User: The target is the NADH:flavin oxidoreductase/NADH oxidase N-terminal domain-containing protein from Lactobacillaceae.

Target sequence: MTNYNKLFEPITLGNGVQVRNRFMLAPMCDDSADHGQVINQQVTYMEPRANYVGIADTGYAYVNDSGIQVDGQLSAAHDSDIPGLTKLAKVMKKGGAKAILQLSHAGRDSGASNANGERVYAPSKMDFPWLNYEVDEMTEADIEQVISDFKTATHRAIKAGFDGIEIHNCNHDLLQQFFSAISNHRTDQWGGSLEKRMAFPLAVQKAVKEAITESGKHDFIFGWRISPEEKHSNQVGYDVDNMLAQTKRVFDSGIDYLNISLNLSADYSNSSRPSYDVQVKGTTQSFPDYFQKVVGNYQSTLVVTY

Starting minibinder: MDGISILDVSSPEALERFRQLVKAILKELMRQYRETGDMKVKAQIDYLRKIMAGLDIDPDEVTREVEAEL

Predicted starting complex, target first:
């Protein structure tokens, strides 16, 4: 018999921040932004949904103009976004929830950026048969710029009055594209071995942590959102144990919670969102339970589906 | 189950899975309340119903379904 009473009790995150209960409004793409700008529809959407939960998370917000997946996606890319983000954060916090801004870059899947005339780039140049636009291989300068853009977007989130950020390392987007052996064929420091495919996600984690430290806001929440594996037909980008290795590294370096996105699609262009209790192949454990037994040692670990 | 439960309403399928989770939570809480009369459990039921209402899940409908199953 499952004891649900704990869901209503406060939880203390690794950084000492108390969240009033264990309910989280999951990240969702509502596609209501106007050219990245917050509009009244987003505020009206979030206000009733953020009430009574412990944490409310935004739809994914892009960190630069080359990383836009869909028209209407929220922006964290420019200082001109701060006033709208401030209004959104205020509404999300009104009922007592912690307000989290999810930061993203769609990499190869930046179709809205392409439609706007921007370069679209990914870890490696390869055939992308599901796309109808050119995708460049990222240069060292492109990589350094995106790492910096995650850092500056974190500063914007702090200035806007969010309680934290969550890094989008999931759903086939840029951080996952670097981690995947299917999409990262680089022969430099950013690709190859598991350790080198981990390098870009870890560089982003470090840059975001630097922004938080520089701000002096020691109670700012740092979330990390992952897809637990990438297995297509006859190709494996990474397995669950590969992602556990990254997860351990980002917890050791200082994140406050893990968000598991159960996006276990069989190809690049489709999403499959199985039930919470789908089992890790060859085990009797769900994906949340599999990660909890390893990362539970870091205290205040959050297991989040979808 | 340690950690935070997700309230994902991003698709009809995600909303339905969440509704089933919330119904299971409500059913257990209502069973506990009927058995014990514990007012802390009553407060948890009332709080969960407010969460449901904020997500456009009709708390009266879910409560009636649970009552029919208890």
């Amino acid at each position: 018999m499952t004891n649900y009473n704990k869901l209503f009790e406060p939880i203390t995150l690794g950084n000492g921040v108390q969240v009033r209960n264990r309910f989280m409004l999951a990240p969702m793409c509502d596609d209501s932004a106007d050219h990245g700008q917050v509009i009244n529809q987003q505020v009206t959407y979030m206000e009733p949904r953020a009430n009574y939960v412990g944490i409310a998370d935004t739809g994914y917000a892009y960190v630069n103009d080359s990383g836009i997946q869909v028209d209407g996606q929220l922006s964290a890319a420019h200082d001109s976004d701060i006033p709208g983000l401030t209004k959104l954060a205020k509404v999300m916090k009104k009922g007592g929830a912690k307000a989290i801004l999810q930061l993203s870059h769609a990499g190869r899947d930046s179709g809205a950026s392409n439609a706007n005339g921007e370069r679209v780039y990914a870890p490696s140049k390869m055939d992308f048969p599901w796309l109808n636009y050119e995708v460049d291989e990222m240069t060292e300068a492109d990589i350094e710029q995106v790492i910096s853009d995650f850092k500056t977007a974190t500063h914007r989130a702090i200035k806007a009055g969010f309680d934290g950020i969550e890094i989008h390392n999931c759903n086939h987007d840029l951080l996952q594209q670097f981690f995947s052996a299917i999409s990262n064929h680089r022969t430099d420091q950013w690709g190859g071995s598991l350790e080198k495919r981990m390098a870009f996600p870890l560089a982003v984690q470090k840059a975001v942590k630097e922004a938080i430290t520089e701000s002096g806001k020691h109670d700012f929440i740092f979330g990390w959102r992952i897809s637990p594996e990438e297995k297509h037909s006859n190709q494996v980008g990474y397995d669950v144990d590969n992602m556990l290795a990254q997860t351990k590294r980002v917890f050791d370096s200082g994140i406050d919670y893990l968000n598991i996105s159960l996006n276990l699609s069989a190809d690049y262009s489709n999403s499959s969102r199985p039930s919470y209790d789908v089992q890790v192949k060859g085990t009797t454990q769900s994906f949340p339970d599999y990660f909890q037994k390893v990362v539970g040692n870091y205290q205040s670990t959050l297991v989040v589906t979808y | 189950m340690d950690g935070i439960s997700i309230l994902d309403v991003s698709s009809p399928e995600a909303l339905e899975r969440f509704r089933q989770l919330v119904k299971a939570i409500l059913k257990e809480l209502m069973r506990q309340y009927r058995e014990t009369g514990d007012m802390k459990v009553k407060a948890q039921i009332d709080y969960l119903r407010k969460i449901m209402a904020g997500l456009d899940i009709d708390p009266d409908e879910v409560t009636r379904e649970v009552e029919a199953e208890l």

Model: Every structure and outcome here is a computed prediction, with no experiment to confirm it.

User: The binder's Ile25, in its first helix, rests against target Tyr4 and Leu7. Is Ile25→Thr predicted to be at least as good as the starting baseline?

Model: No, it falls far short. Thr25 still meets target Tyr4 but loses Leu7. A smaller, more polar side chain probably covers this hydrophobic patch poorly.

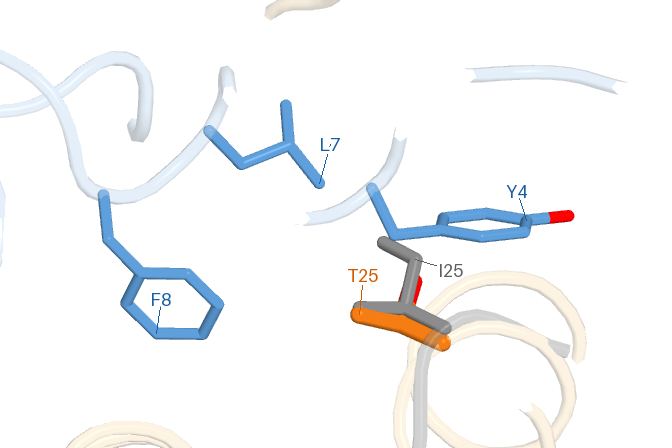
Ile25→Thr, with the old side chain in gray, the new one in orange, and target Tyr4, Leu7 and Phe8 in blue. Here and below, any dashes link polar atoms that lie close in one sampled model; the text follows the consensus of the predictions, so the two can differ.

User: In the binder's second helix, Tyr47 lies against target Phe8 and Tyr52 and hydrogen-bonds to Asn21 and the Tyr52 backbone. With Tyr47→Phe, would the modelled hold be firmer?

Model: No, it is predicted to be much less firm. Phe47 keeps the aromatic contacts but lacks the hydroxyl for those hydrogen bonds, which is the likely cost. Elsewhere, the binder's strand gains some packing, while its Gln32 loses target Asn5 and its Ile51 loses target Tyr52.

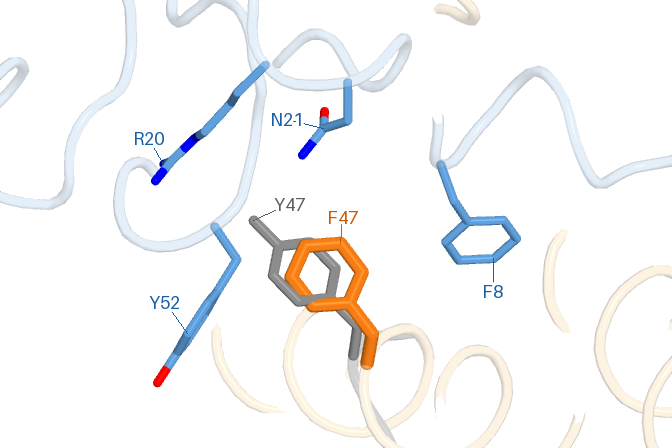
Tyr47→Phe, with target Phe8, Arg20, Asn21 and Tyr52.

User: Gln32, in the binder's first helix, hydrogen-bonds to target Asn5. Does Gln32→Ala weaken predicted binding?

Model: Yes, it does. Ala32 makes no lasting contact, and binder Gln44 also stops packing against Asn5. The glutamine seems to help organize this polar spot.

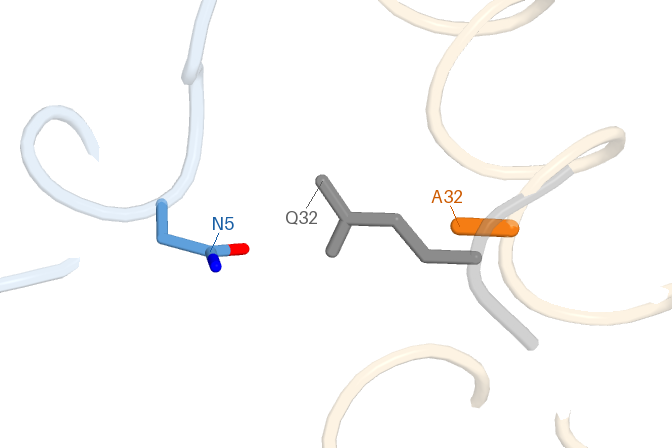
Gln32→Ala, with target Asn5.

User: Gly54, in the binder's second helix, only grazes target Pro48 and Arg49. Does Gly54→Leu strengthen the computed hold?

Model: No, predicted binding gets much weaker. Leu54 contacts target Pro48 and Tyr52, and its backbone hydrogen-bonds to Arg49. These added contacts do not explain the drop.

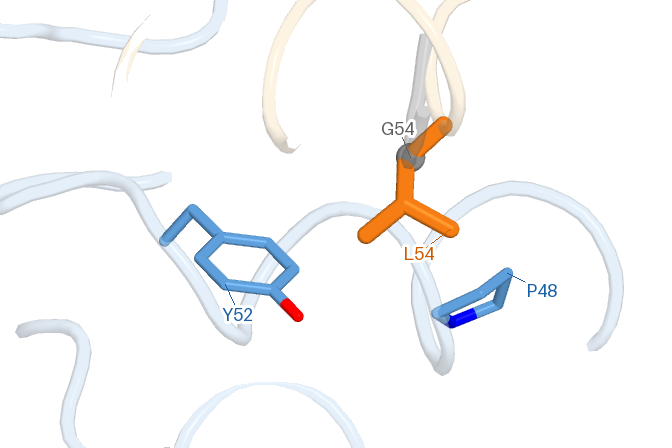
Gly54→Leu, with target Pro48 and Tyr52.

User: Back at binder Ile25, which touches target Tyr4 and Leu7, is Ile25→Gln expected to at least match the baseline?

Model: No, it falls well below. The mutant cannot be placed reliably on the target, so its contacts are uncertain. As with threonine, a polar group probably suits this greasy surface badly.

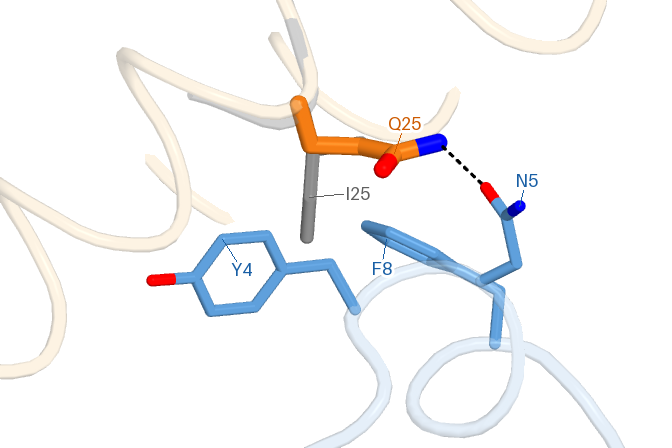
Ile25→Gln, with the old binder overlaid on the new pose beside target Tyr4, Asn5 and Phe8.

User: Ile6, in the binder's strand, leans on target Val304 and Thr305. Would Ile6→Gly give a firmer predicted grip?

Model: Yes, the modelled grip is firmer, and this mutant becomes the baseline. Binder Gly6 and Ile4 both gain backbone hydrogen bonds with target Val304, although binder Ile4 and Leu48 lose contact with target Phe23. Removing the branched side chain may let the backbones come close enough to pair.

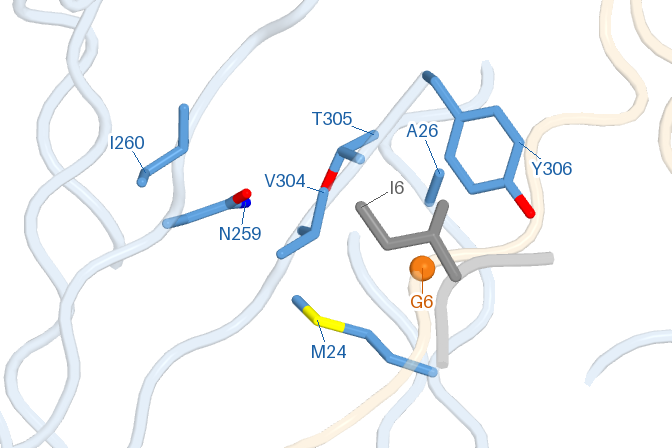
Ile6→Gly, with target residues including Met24, Ala26, Val304, Thr305 and Tyr306.

User: Lys50, in the binder's second helix, sits against target Tyr52. Does Lys50→Leu make a weaker binder in the prediction?

Model: No, computed binding is about unchanged, and the baseline keeps lysine. Leu50 also touches Tyr52, suggesting that leucine and the hydrocarbon stem of lysine serve similarly here.

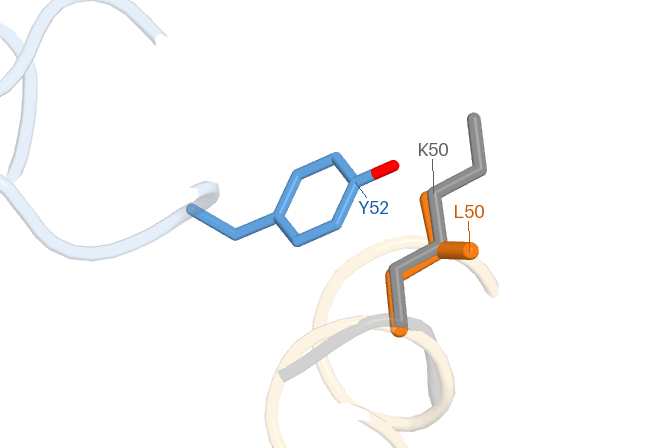
Lys50→Leu, with target Tyr52.

User: In the same helix, binder Leu48 contacts target Phe8. Does Leu48→Trp strengthen predicted binding?

Model: No, it comes out far weaker. The modelled arrangement is too uncertain to read contacts from. Tryptophan may simply be too bulky for the space beside Phe8.

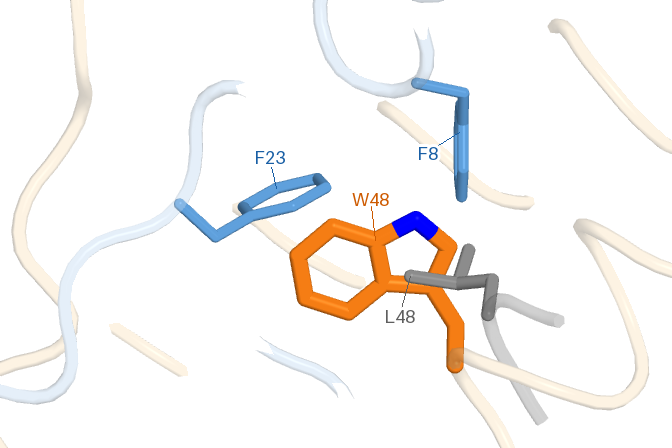
Leu48→Trp, with target Phe8 and Phe23.

User: Ala24, in the binder's first helix, just brushes target Tyr4. I need something at least as good as the baseline. Is Ala24→Pro predicted to clear that bar?

Model: No, it misses by a wide margin. Pro24 still skims Tyr4, and binder Ile4 and Leu48 even regain target Phe23, so the contacts offer no explanation. Proline lacks a backbone amide hydrogen and probably distorts the helix right beside binder Ile25.

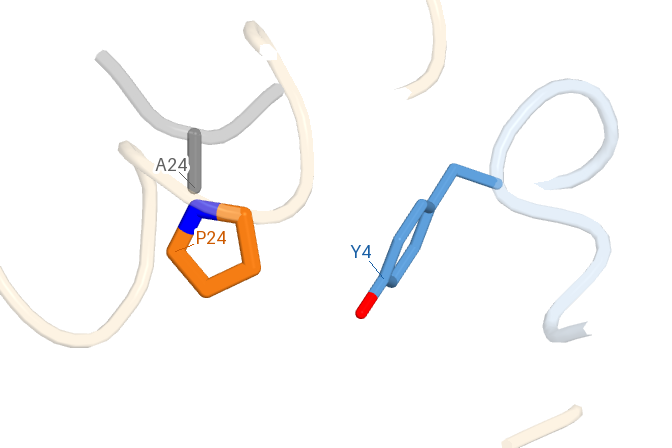
Ala24→Pro, with target Tyr4.

User: Glu13, earlier in that binder helix, has only a glancing contact with target Ser265. With Glu13→Arg, would the modelled binder hold on more firmly?

Model: No, it is predicted to hold about as before, so glutamate stays. Arg13 finds no steady partner on the target, which may be why reversing the charge matters little.

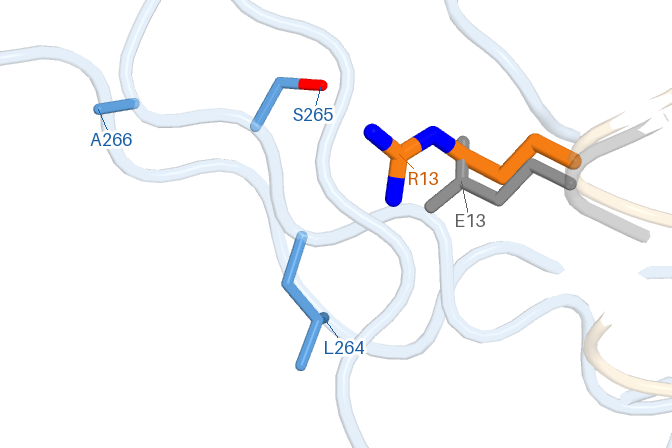
Glu13→Arg, with target Leu264, Ser265 and Ala266.

User: In the baseline, Arg17 of the binder's first helix lightly touches target Leu264, Tyr276 and Tyr306. Does Arg17→Leu weaken computed binding?

Model: Yes, greatly. Leu17 settles against Tyr306, but binder Leu7 loses target Phe23, and binder Gln32 loses its hydrogen bond to target Asn5. These distant losses suggest a shift in how the binder sits, though the cause is unclear.

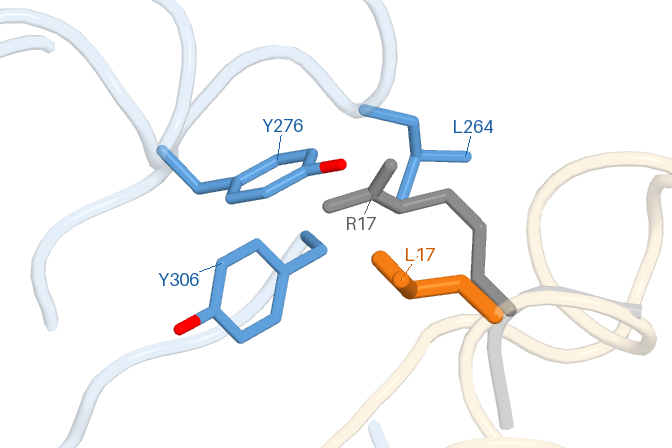
Arg17→Leu, with target Leu264, Tyr276 and Tyr306.

User: Asp8, in the loop after the binder's strand, rests on target Leu264. Does Asp8→Ile strengthen the predicted hold?

Model: No, it stays roughly where it is, and the baseline keeps aspartate. Ile8 contacts target Ala26 instead. Binder Arg17 gains target Tyr306 and a hydrogen bond to the Arg273 backbone, and binder Leu48 regains target Phe23. However, binder Asp2 loses its salt bridge to target Lys6, and binder Ile4 loses target Ile11 and its backbone bond to Val304. The gains and losses plausibly cancel.

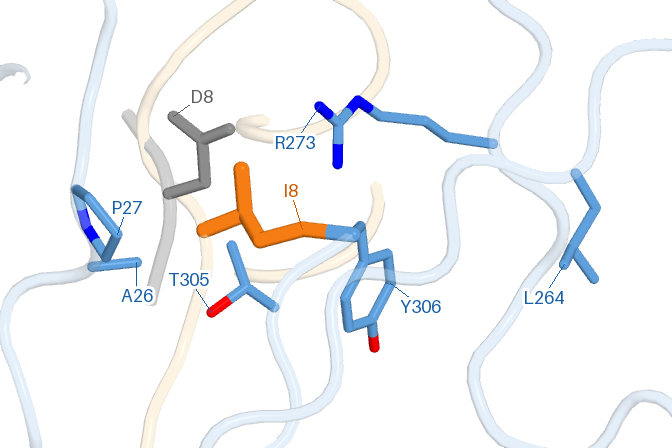
Asp8→Ile, with target residues including Ala26, Leu264, Arg273 and Tyr306.

User: Ser5, in the binder's strand, pairs backbone to backbone with target Arg22 and Met24. Is Ser5→Val expected to measure up to the baseline?

Model: Yes, it surpasses it and becomes the new baseline, keeping Gly6. Val5 preserves the backbone hydrogen bonds and adds packing against target Leu7 and Tyr306. Valine favors strands and offers a nonpolar surface, and both properties may help.

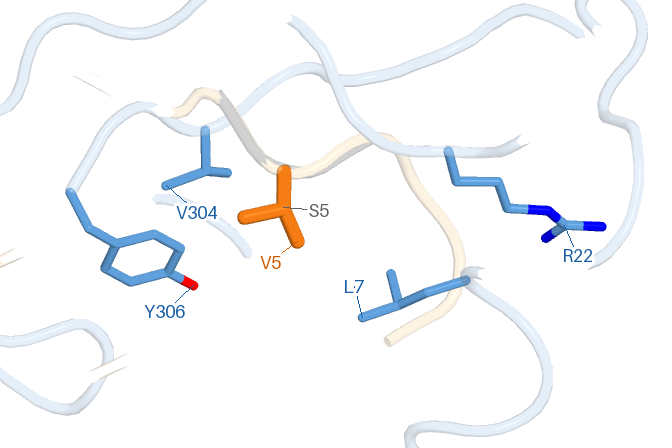
Ser5→Val, with target Leu7, Arg22, Val304 and Tyr306.

User: Val22, in the binder's first helix, has no consistent contact with the target. Would Val22→Leu make the computed grip firmer?

Model: No, it is predicted to be about as firm, so valine remains. Leu22 does not engage the target either, and this modest hydrophobic substitution appears to be tolerated.

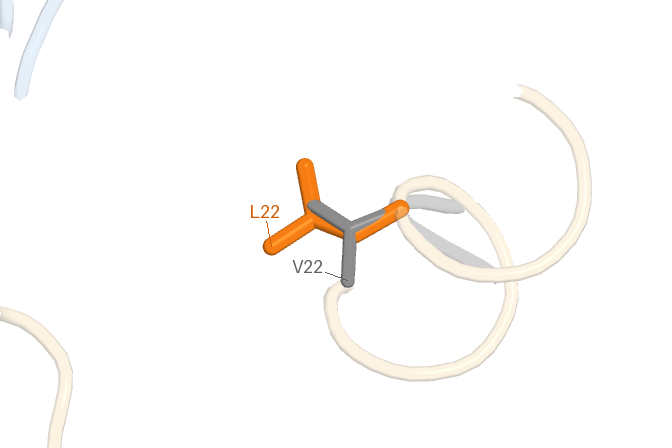
Val22→Leu, with no target residue close enough to draw.

User: Lys42, in the binder's second helix, also lacks a steady target partner. Is Lys42→Glu predicted to be a weaker binder?

Model: No, modelled binding is essentially unchanged, and the baseline stands. Glu42 stays off the target, which probably makes its charge unimportant. Binder Ile25 loses contact with target Leu7 at no evident cost, so that loss alone may not explain the Thr25 result.

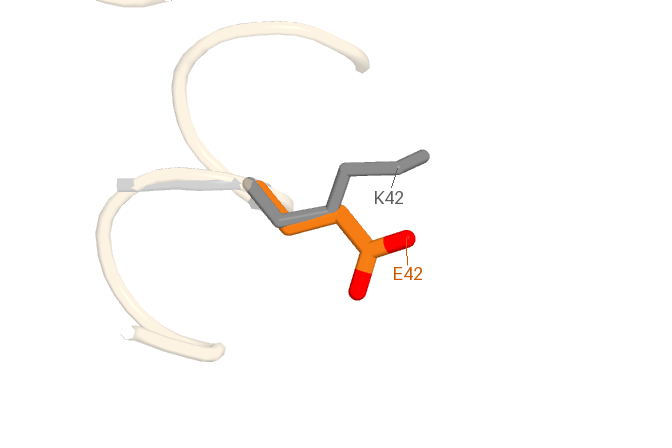
Lys42→Glu, with no target residue near enough to show.

User: Phe18, in the binder's first helix, makes no lasting target contact. Does Phe18→Thr strengthen the modelled hold?

Model: Yes, predicted binding strengthens, and this mutant becomes the baseline. Thr18 has no steady target contact either. Binder Ile4 gains packing with target Ile55, while binder Asp56 loses its salt bridge to target Arg49. The effect is presumably indirect, and the contacts do not establish why.

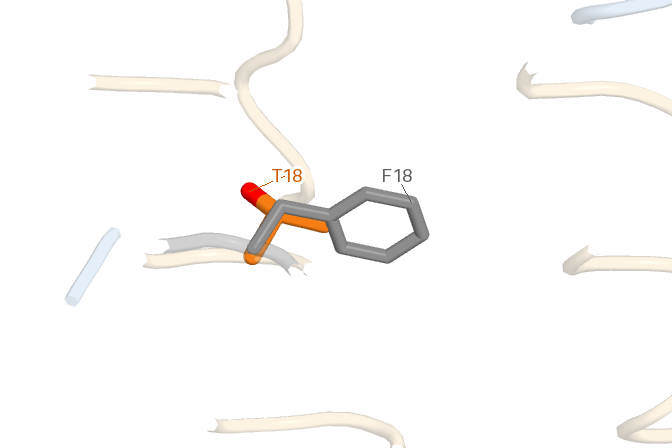
Phe18→Thr, with no target residue within drawing range.

User: Which design is best overall?

Model: The one carrying Ser5→Val + Ile6→Gly + Phe18→Thr. It is predicted to bind far better than the start, and its interface is modelled with confidence.

Its sequence is: MDGIVGLDVSSPEALERTRQLVKAILKELMRQYRETGDMKVKAQIDYLRKIMAGLDIDPDEVTREVEAEL

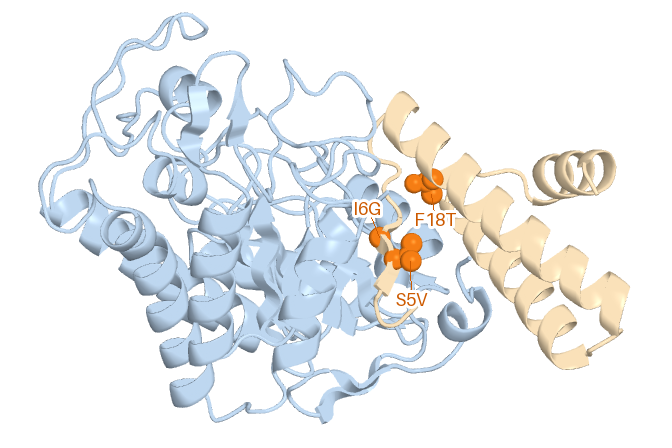
The whole final complex, with the target in pale blue, the binder in pale orange and the side chains that differ from the start as orange spheres.

User: What does this target want from a binder?

Model: The predictions favor a strand at binder positions 4 to 7 whose backbone pairs with target Arg22, Met24 and Ala26, and with Leu302 and Val304. Binder Ile4, Val5 and Leu7 supply hydrophobic packing, while glycine does better than isoleucine at position 6, probably by leaving room for that pairing.

On the binder's helices, they favor medium-sized hydrophobic side chains, Ile25 and Leu48, over the target patch formed by Tyr4, Leu7 and Phe8. They also favor specific polar partners: binder Tyr47 with its hydroxyl for target Asn21 and the Tyr52 backbone, and binder Gln32 for target Asn5. For less clear reasons, arginine beats leucine at binder position 17, and threonine beats phenylalanine at 18.

Binder positions 8, 13, 22, 42 and 50 tolerate the substitution tried at each. The predictions argue against polar residues at 25, tryptophan at 48, proline at 24 and leucine in place of Gly54.